Substitutions in an antibody Fv against bacterial oxidative damage protection protein

The target is bacterial oxidative damage protection protein: MPEADPNRLVHCKKLDRELPGLAKPPFPTDLGKFVYENVSKEAWDLWLQESVRYINTYRVDLSSREGTEFMMKQLRIWLGLEEGEQAATAWTPPEE

The starting Fv, with heavy (HC) and light (LC) chains each numbered sequentially: VH: EVTLKESGPALVKPTQTLTLTCTFSGFSLSTSFRGVGWIRQPPGKALEWLANIDYIDEKDYNPSLKNRLTISKDTSKNQVVLTMTNMDPVDTATYYCARELLGFADVWGQGTMVTVSS VL: DIQMTQSPSSLSASVGDRVTITCLASEDIKLMLAWYQQKPGKAPKLLIYAASLLGSGVPSRFSGSGSGTDYTLTISSLQPEDFATYYCQQVRSTPYTFGGGTKVEIK

This is the structural model for those sequences.
């Protein structure tokens, strides 16, 4: 539940703007440190919304290694750090 | 599978303009955060980044080569073109194109050797 | 421009040794650093991106660390196929400058 730090601007890689960053890394991994340095609070909130969709669509078990690795891969793709197709979320076939 | 391949002349005379084409497959420059960059390497020397172009047609050039470089893309052909004017023997190098993901060159072409000599 | 100072310029080591290569950036590059391996006559291959994230298919004996201006590539147990030249590159701001390279030779 990272708070914003309005006095610490980052160049947000997702939104390509100088924006307030997070007060601390959202988790203690290397990717968490990257987010702290390069992702704004605004962008992080968009990711959190997107992440809930992945959890619900794929029934992700966040307590498992596999579930955590899936979510971290989706985050890397969402940030543009990794090539891949973003997993479909709440997707349904086109309706007439 | 993502691939890139450089093409262009192997020999260029001093003062001529070099035109290199990067033809790629397995991705599109219309996909967010994708770019193509050009990097060169003189024989036995370090890598030098030259220019890039990204999915929204934003371009960046190495200022040490100011006004000599032009980069463009043709998204329908999956090509990126680099033009370098006023070639000099010191520009002799292997030239690479690479896909950039937020600047990280994750896939490289095989490179093409360009010799600048009379 | 951000300058990248890479050291050492060359080293010799035995198979099984732990090898460490460093890069110093002239300013904080915010983990926007890559490490590449290049073998003679071949294009560079991405090993590490975002300072510490392992590239696809890269053996786990390679690792990256560091923050701010100081970054390190480590090979935990050097293998015969690891003799090559290694480059760091900052991608914080254009021009995306490279280090001078480190040639690793196996004794």
């Amino acid at each position: 539940m990272p708070e914003a730090d309005p006095n610490r601007l980052v160049h947000c890689k997702k939104l390509d703007r100088e924006l307030p960053g997070l007060a601390k890394p959202p988790f203690p991994t290397d990717l968490g440190k990257f987010v702290y340095e390069n992702v704004s609070k605004e962008a992080w909130d968009l990711w959190l919304q997107e992440s809930v969709r992945y959890i619900n669509t794929y029934r992700v078990d966040l307590s498992s290694r596999e579930g955590t690795e899936f979510m971290m891969k989706q985050l890397r793709i969402w940030l543009g750090l990794e090539e891949g197709e973003q997993a479909a979320t709440a997707w349904t076939p086109p309706e007439e | 599978e993502v691939t890139l391949k450089e093409s262009g002349p192997a020999l260029v005379k001093p003062t001529q303009t070099l035109t290199l084409t990067c033809t790629f497959s397995g991705f599109s420059l219309s996909t967010s955060f994708r770019g193509v960059g050009w990097i060169r390497q003189p024989p036995g020397k370090a890598l030098e980044w030259l220019a890039n172009i990204d999915y929204i047609d934003e371009k960046d050039y190495n200022p040490s080569l100011k006004n000599r470089l032009t980069i463009s893309k043709d998204t329908s052909k999956n090509q990126v073109v680099l033009t370098m004017t006023n070639m000099d023997p010191v520009d002799t190098a292997t030239y690479y194109c690479a896909r950039e993901l937020l600047g990280f060159a994750d896939v490289w072409g095989q490179g093409t050797m360009v010799t600048v000599s009379s | 421009d951000i300058q990248m100072t890479q050291s050492p310029s060359s080293l010799s080591a035995s198979v099984g040794d732990r090898v460490t290569i460093t890069c110093l950036a002239s300013e904080d590059i915010k983990l926007m650093l890559a490490w590449y391996q290049q073998k003679p006559g071949k294009a560079p291959k991405l090993l590490i991106y975002a300072a510490s994230l392992l590239g696809s298919g890269v053996p786990s004996r390679f690792s990256g660390s560091g923050s701010g201006t100081d970054y390190t590539l480590t090979i935990s147990s050097l293998q015969p196929e690891d003799f090559a030249t290694y480059y760091c590159q900052q991608v914080r701001s254009t021009p995306y400058t490279f280090g001078g390279g480190t040639k690793v030779e196996i004794k």

All structures here, and all verdicts on whether a substitution strengthens binding, weakens it or leaves it alone, are computed rather than measured.

The first candidate is HC L101N, in CDR-H3, where the leucine lies against target E82 and E83. Predicted affinity is far lower than for the starting design, which stays the current lead. The complex cannot be modelled with confidence, so there are no new contacts to read. Possibly leucine covers the nonpolar stems of the glutamates in a way that a small polar amide cannot.

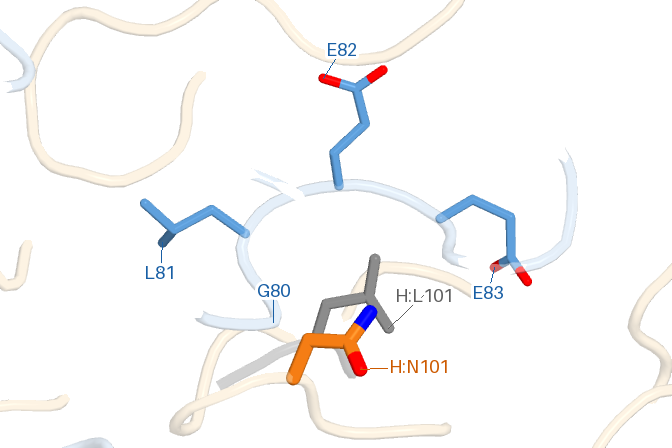
HC L101N near target G80, L81, E82 and E83, with the old side chain in gray, the new one in orange and target residues in blue. The close-ups each come from a single predicted structure, whose polar contacts are dashed; the text goes by what most predictions agree on, which may be fewer bonds.

Next door, HC L102T replaces a leucine resting on target G80 and L81. This substitution is expected to help, and the candidate becomes the current lead. Threonine hydrogen bonds to the backbone of target G80, and HC F33 picks up target L79. An exposed loop backbone offers polar partners, so a compact side chain with a hydroxyl probably suits this spot better than a purely greasy one.

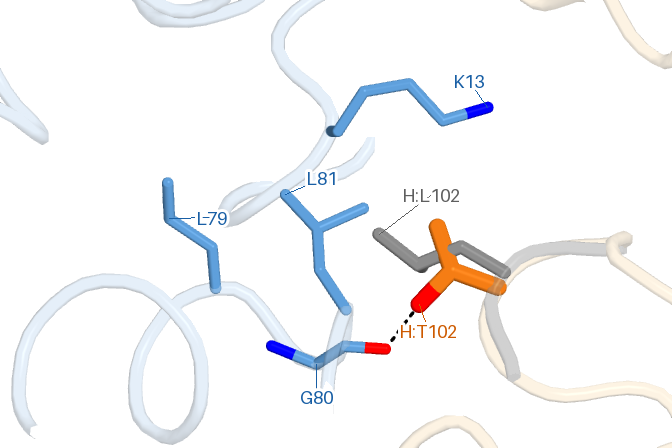
HC L102T with target K13, L79, G80 and L81.

In CDR-H1, HC F33M swaps out a ring that touches target L79 and G80. Predicted affinity is about the same, so phenylalanine stays. Methionine keeps the contact with target G80 and trades L79 for K14, which suggests that a flexible hydrophobic chain can cover this patch about as well as an aromatic ring.

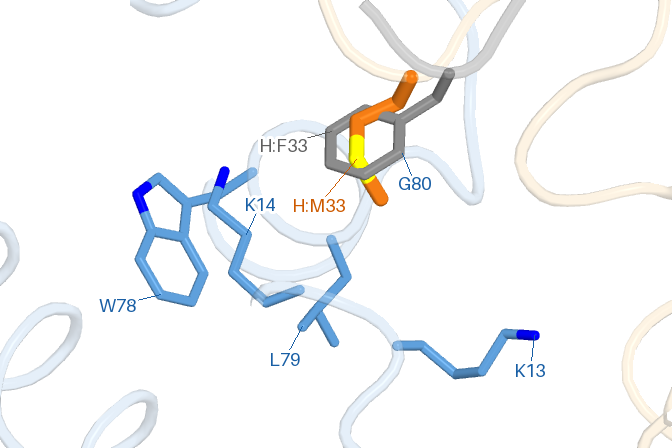
HC F33M with target K13, K14, W78, L79 and G80.

HC S32R changes the neighboring serine, which has no consistent contact with the target. Predicted affinity is higher, and the arginine is carried forward. It lies along target K14 and hydrogen bonds to that residue's backbone. This brings two positive charges close together, but the added packing and hydrogen bond apparently outweigh the repulsion. Arginine offers reach and hydrogen bond donors as well as charge.

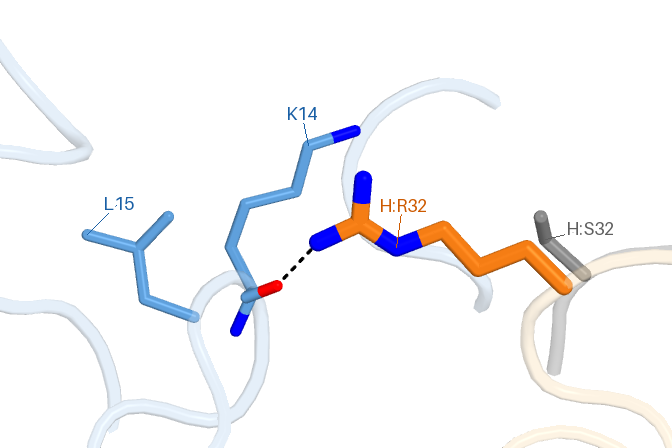
HC S32R beside target K14 and L15.

In CDR-L2, LC S52Y replaces a serine that touches target D30 and hydrogen bonds to it. The substitution is expected to hurt and is dropped. Tyrosine still leans on target D30, but the hydrogen bond is gone. The ring may simply be too bulky for a position so near the target helix.

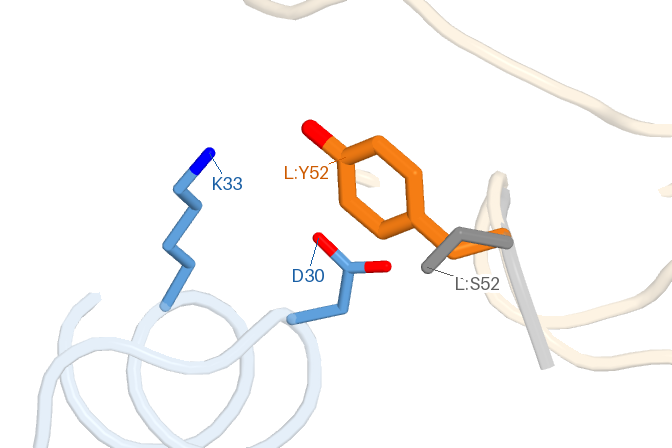
LC S52Y beside target D30 and K33.

LC L31G removes a CDR-L1 side chain that sits against target K33, F34 and E37, all in a helix. Predicted affinity falls sharply, and the current lead is unchanged. No reliable bound arrangement emerges, so any explanation is tentative: glycine would leave that helix face uncovered and might also loosen the antibody loop.

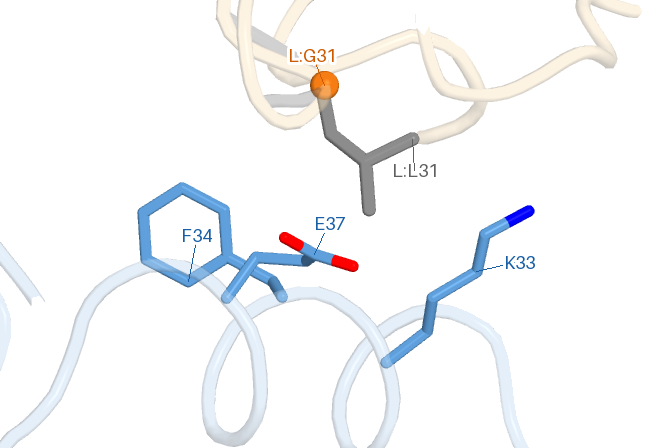
LC L31G with target K33, F34 and E37.

Back in CDR-H3, HC T102W replaces the threonine that hydrogen bonds to the target G80 backbone. It is expected to hurt badly, so threonine is retained. Tryptophan spreads over target K13, F34, N38, L79, G80 and L81 and hydrogen bonds to the L79 backbone, while HC L101 loses its packing against target G80 and E83. The large ring likely disturbs how the rest of the loop sits. Touching more of the target does not guarantee a better fit.

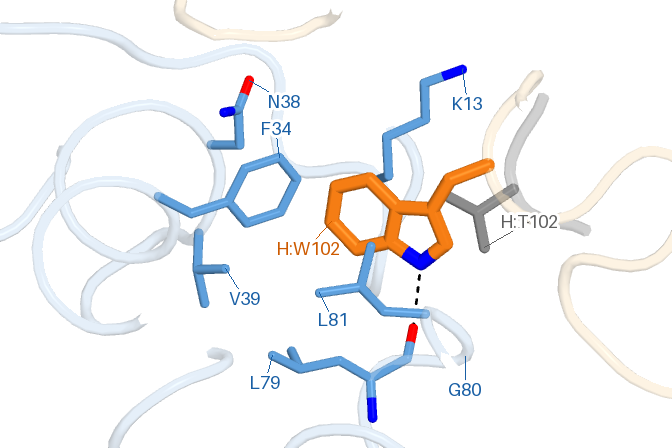
HC T102W among target K13, F34, N38, L79, G80 and L81.

LC L53I alters a CDR-L2 leucine that only grazes target D30, R76 and L81. This candidate has lower predicted affinity and is set aside. Isoleucine settles against target R76, while elsewhere HC F104 gains contact with target L81 and HC R32 loses its packing with target K14. These mixed changes do not clearly explain the result.

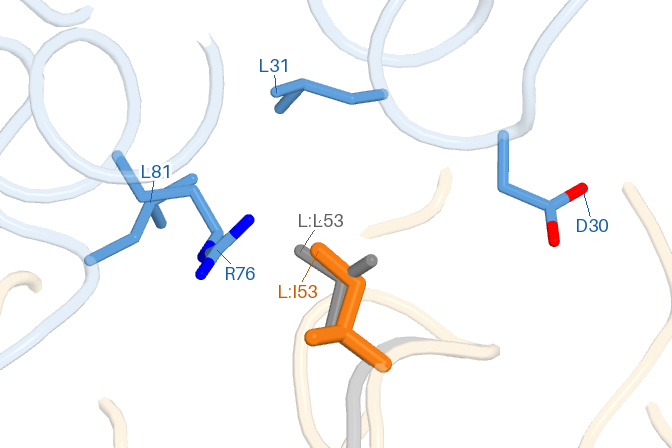
LC L53I with target D30, L31, R76 and L81.

LC L31F puts an aromatic ring in place of the leucine on target K33, F34 and E37. Predicted affinity is lower, and leucine stays. Phenylalanine touches the same residues, so the identity of its partners does not account for the loss. Taken with the glycine result, it suggests that this helix face prefers a medium-sized aliphatic shape.

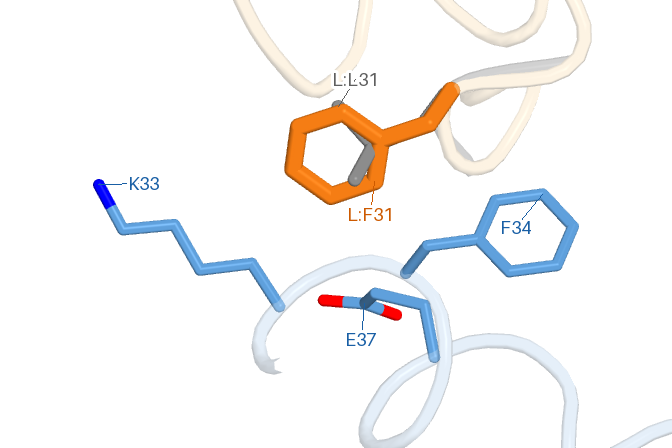
LC L31F with target K33, F34 and E37.

LC S52G strips away the serine side chain at the position that hydrogen bonds to target D30. The substitution is expected to help, and it joins the current lead. Glycine hardly reaches target D30, but LC L53 now meets target L31, and both HC L101 and HC F104 gain contact with target L81. Less bulk here may let the wider interface settle, which would also fit the tyrosine result.

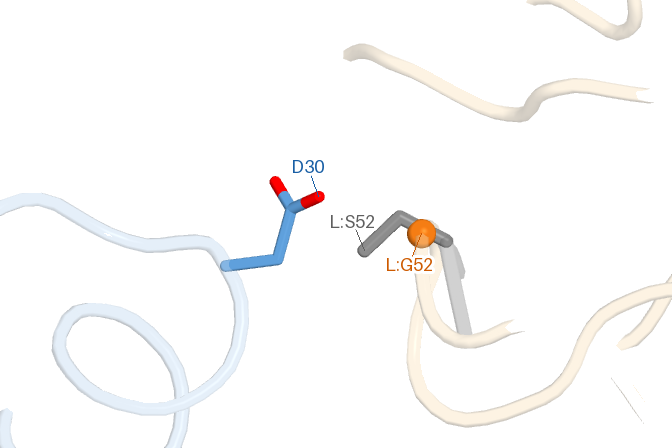
LC S52G beside target D30.

HC D60Y changes a CDR-H2 aspartate that makes no lasting contact with the target. Predicted affinity is essentially unchanged, and the substitution is not kept. Tyrosine finds no steady partner either, so the position is probably too far from the target for its charge or size to matter much.

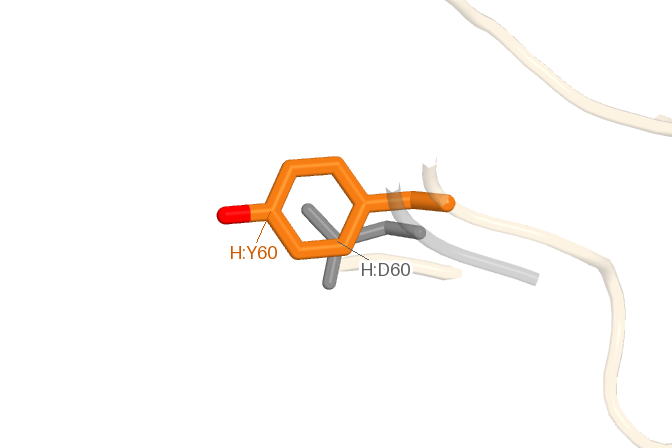
HC D60Y, with no target residue near enough to be drawn.

HC L101Q replaces a leucine that by now lies along target G80, L81, E82 and E83. It is expected to hurt, leaving the current lead as it is. Glutamine only brushes those same residues. With both amides faring worse than leucine, the likely requirement is a hydrophobic side chain that fits snugly against this target loop.

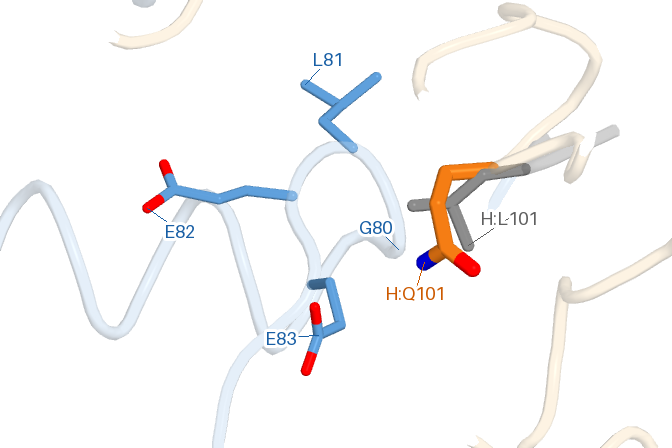
HC L101Q with target G80, L81, E82 and E83.

HC T102I exchanges the threonine bonded to the target G80 backbone for another beta-branched residue. Predicted affinity comes out lower, so threonine remains. Isoleucine rests on target G80 and L81 without the hydrogen bond, and HC L101 loses its packing with both. Branching alone is evidently not enough: threonine's hydroxyl, its smaller size or both probably set it apart from leucine, isoleucine and tryptophan.

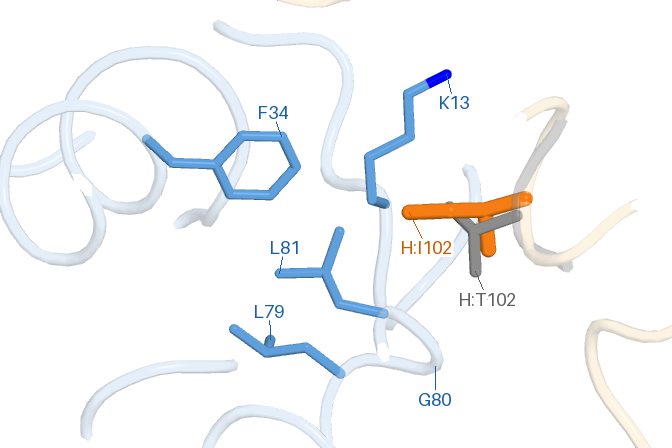
HC T102I with target K13, F34, L79, G80 and L81.

LC G52R places a long, positive side chain where glycine just skims target D30. The substitution is expected to hurt, and glycine is kept. Arginine packs against target D30 and forms a salt bridge with it, but also comes near the positive target K33. That repulsion may offset the bridge, though a preference for minimal bulk is the simplest reading of all the variants here.

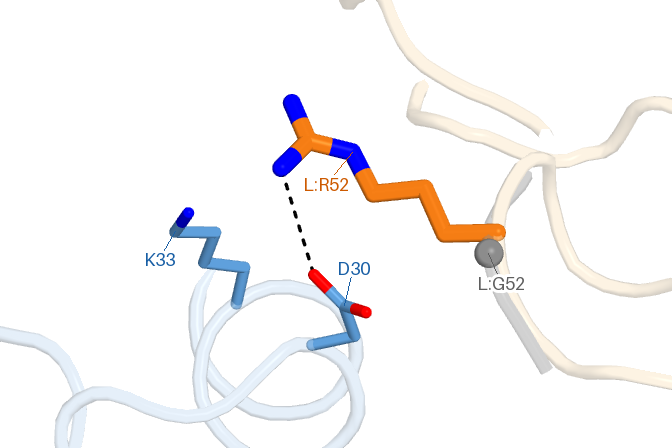
LC G52R beside target D30 and K33.

In CDR-H3, HC R99N replaces an arginine that forms a salt bridge with target E83. Predicted affinity is much lower, and the candidate is discarded. Asparagine makes no stable contact with the target. Being short and neutral, it presumably lacks both the reach and the charge to engage the glutamate.

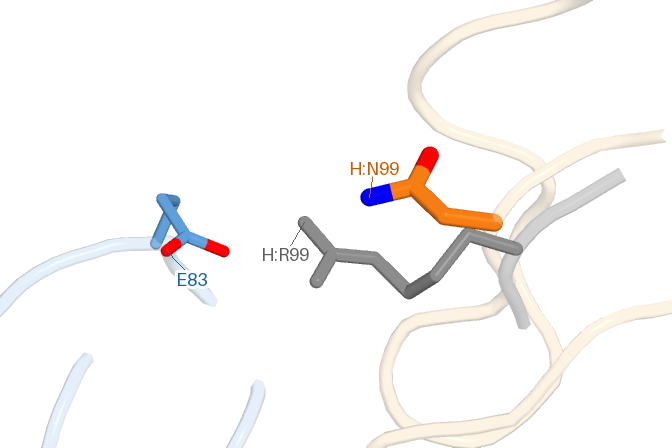
HC R99N with target E83.

LC Y49T shrinks a framework residue whose ring lies against target L81. It is expected to make little difference, and tyrosine stays. Threonine scarcely meets target L81, and HC L101 and HC F104 lose their packing with it too. The contacts do not explain why this costs so little, but close packing around that leucine may be partly dispensable.

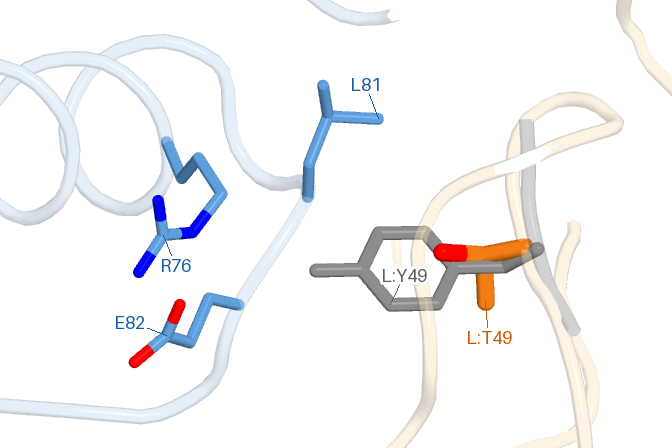
LC Y49T with target R76, L81 and E82.

LC Y49F takes only the hydroxyl off the same tyrosine next to target L81. Predicted affinity holds roughly level, so the current lead stands. Phenylalanine preserves the contact with target L81, suggesting that the hydroxyl contributes little at this tolerant position.

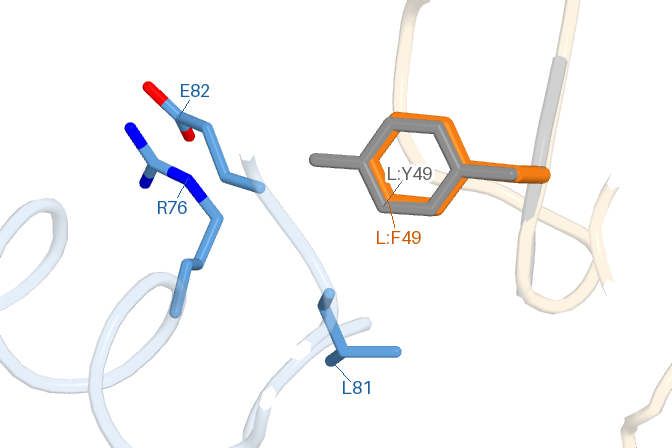
LC Y49F with target R76, L81 and E82.

HC I56K changes a CDR-H2 isoleucine that has no steady partner on the target. Predicted affinity is higher, and this candidate becomes the current lead. Lysine forms a salt bridge with target D16, on a strand. Its length and charge probably let it use an acidic group that isoleucine could not, and it may also ease the repulsion between that aspartate and HC E58.

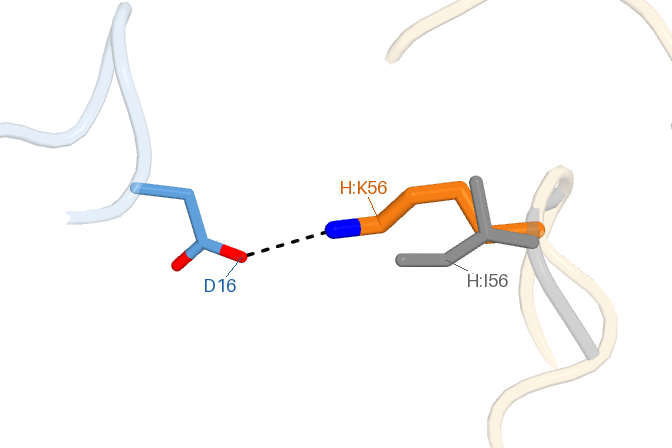
HC I56K with target D16.

The best design overall carries HC S32R, HC I56K, HC L102T and LC S52G. Its predicted affinity is far higher than that of the starting design, and its interface is modelled with confidence.

Its sequence is: VH: EVTLKESGPALVKPTQTLTLTCTFSGFSLSTRFRGVGWIRQPPGKALEWLANIDYKDEKDYNPSLKNRLTISKDTSKNQVVLTMTNMDPVDTATYYCARELTGFADVWGQGTMVTVSS VL: DIQMTQSPSSLSASVGDRVTITCLASEDIKLMLAWYQQKPGKAPKLLIYAAGLLGSGVPSRFSGSGSGTDYTLTISSLQPEDFATYYCQQVRSTPYTFGGGTKVEIK

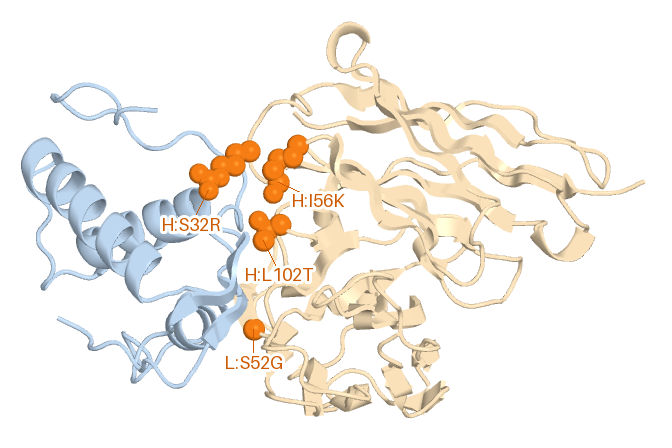
The whole final complex, with the target in pale blue, the binder in pale orange and side chains that differ from the start as orange spheres.

Against this target, the predictions favor a binder that grips the loop from G80 to E83 with a mix of chemistries. That means a long positive side chain at HC 99 for target E83, which HC R34 also engages, a hydrophobic leucine at HC 101, and a small hydrogen bonding threonine at HC 102 for the target G80 backbone. Along the target helix from D30 to N38, they favor a medium aliphatic residue at LC 31 and glycine at LC 52, with leucine preferred over isoleucine at LC 53. Around target K14 and D16, they reward long side chains that reach new partners: arginine at HC 32 for the lysine's backbone and lysine at HC 56 for the aspartate.

The substitutions tried at HC 33, HC 60 and LC 49 make little predicted difference. The ones to avoid, by the same predictions, are a short neutral residue at HC 99, polar amides at HC 101, larger hydrophobic residues at HC 102, glycine or phenylalanine at LC 31, and bulk at LC 52. An extra contact or salt bridge appears worthwhile only when the side chain making it also suits its surroundings.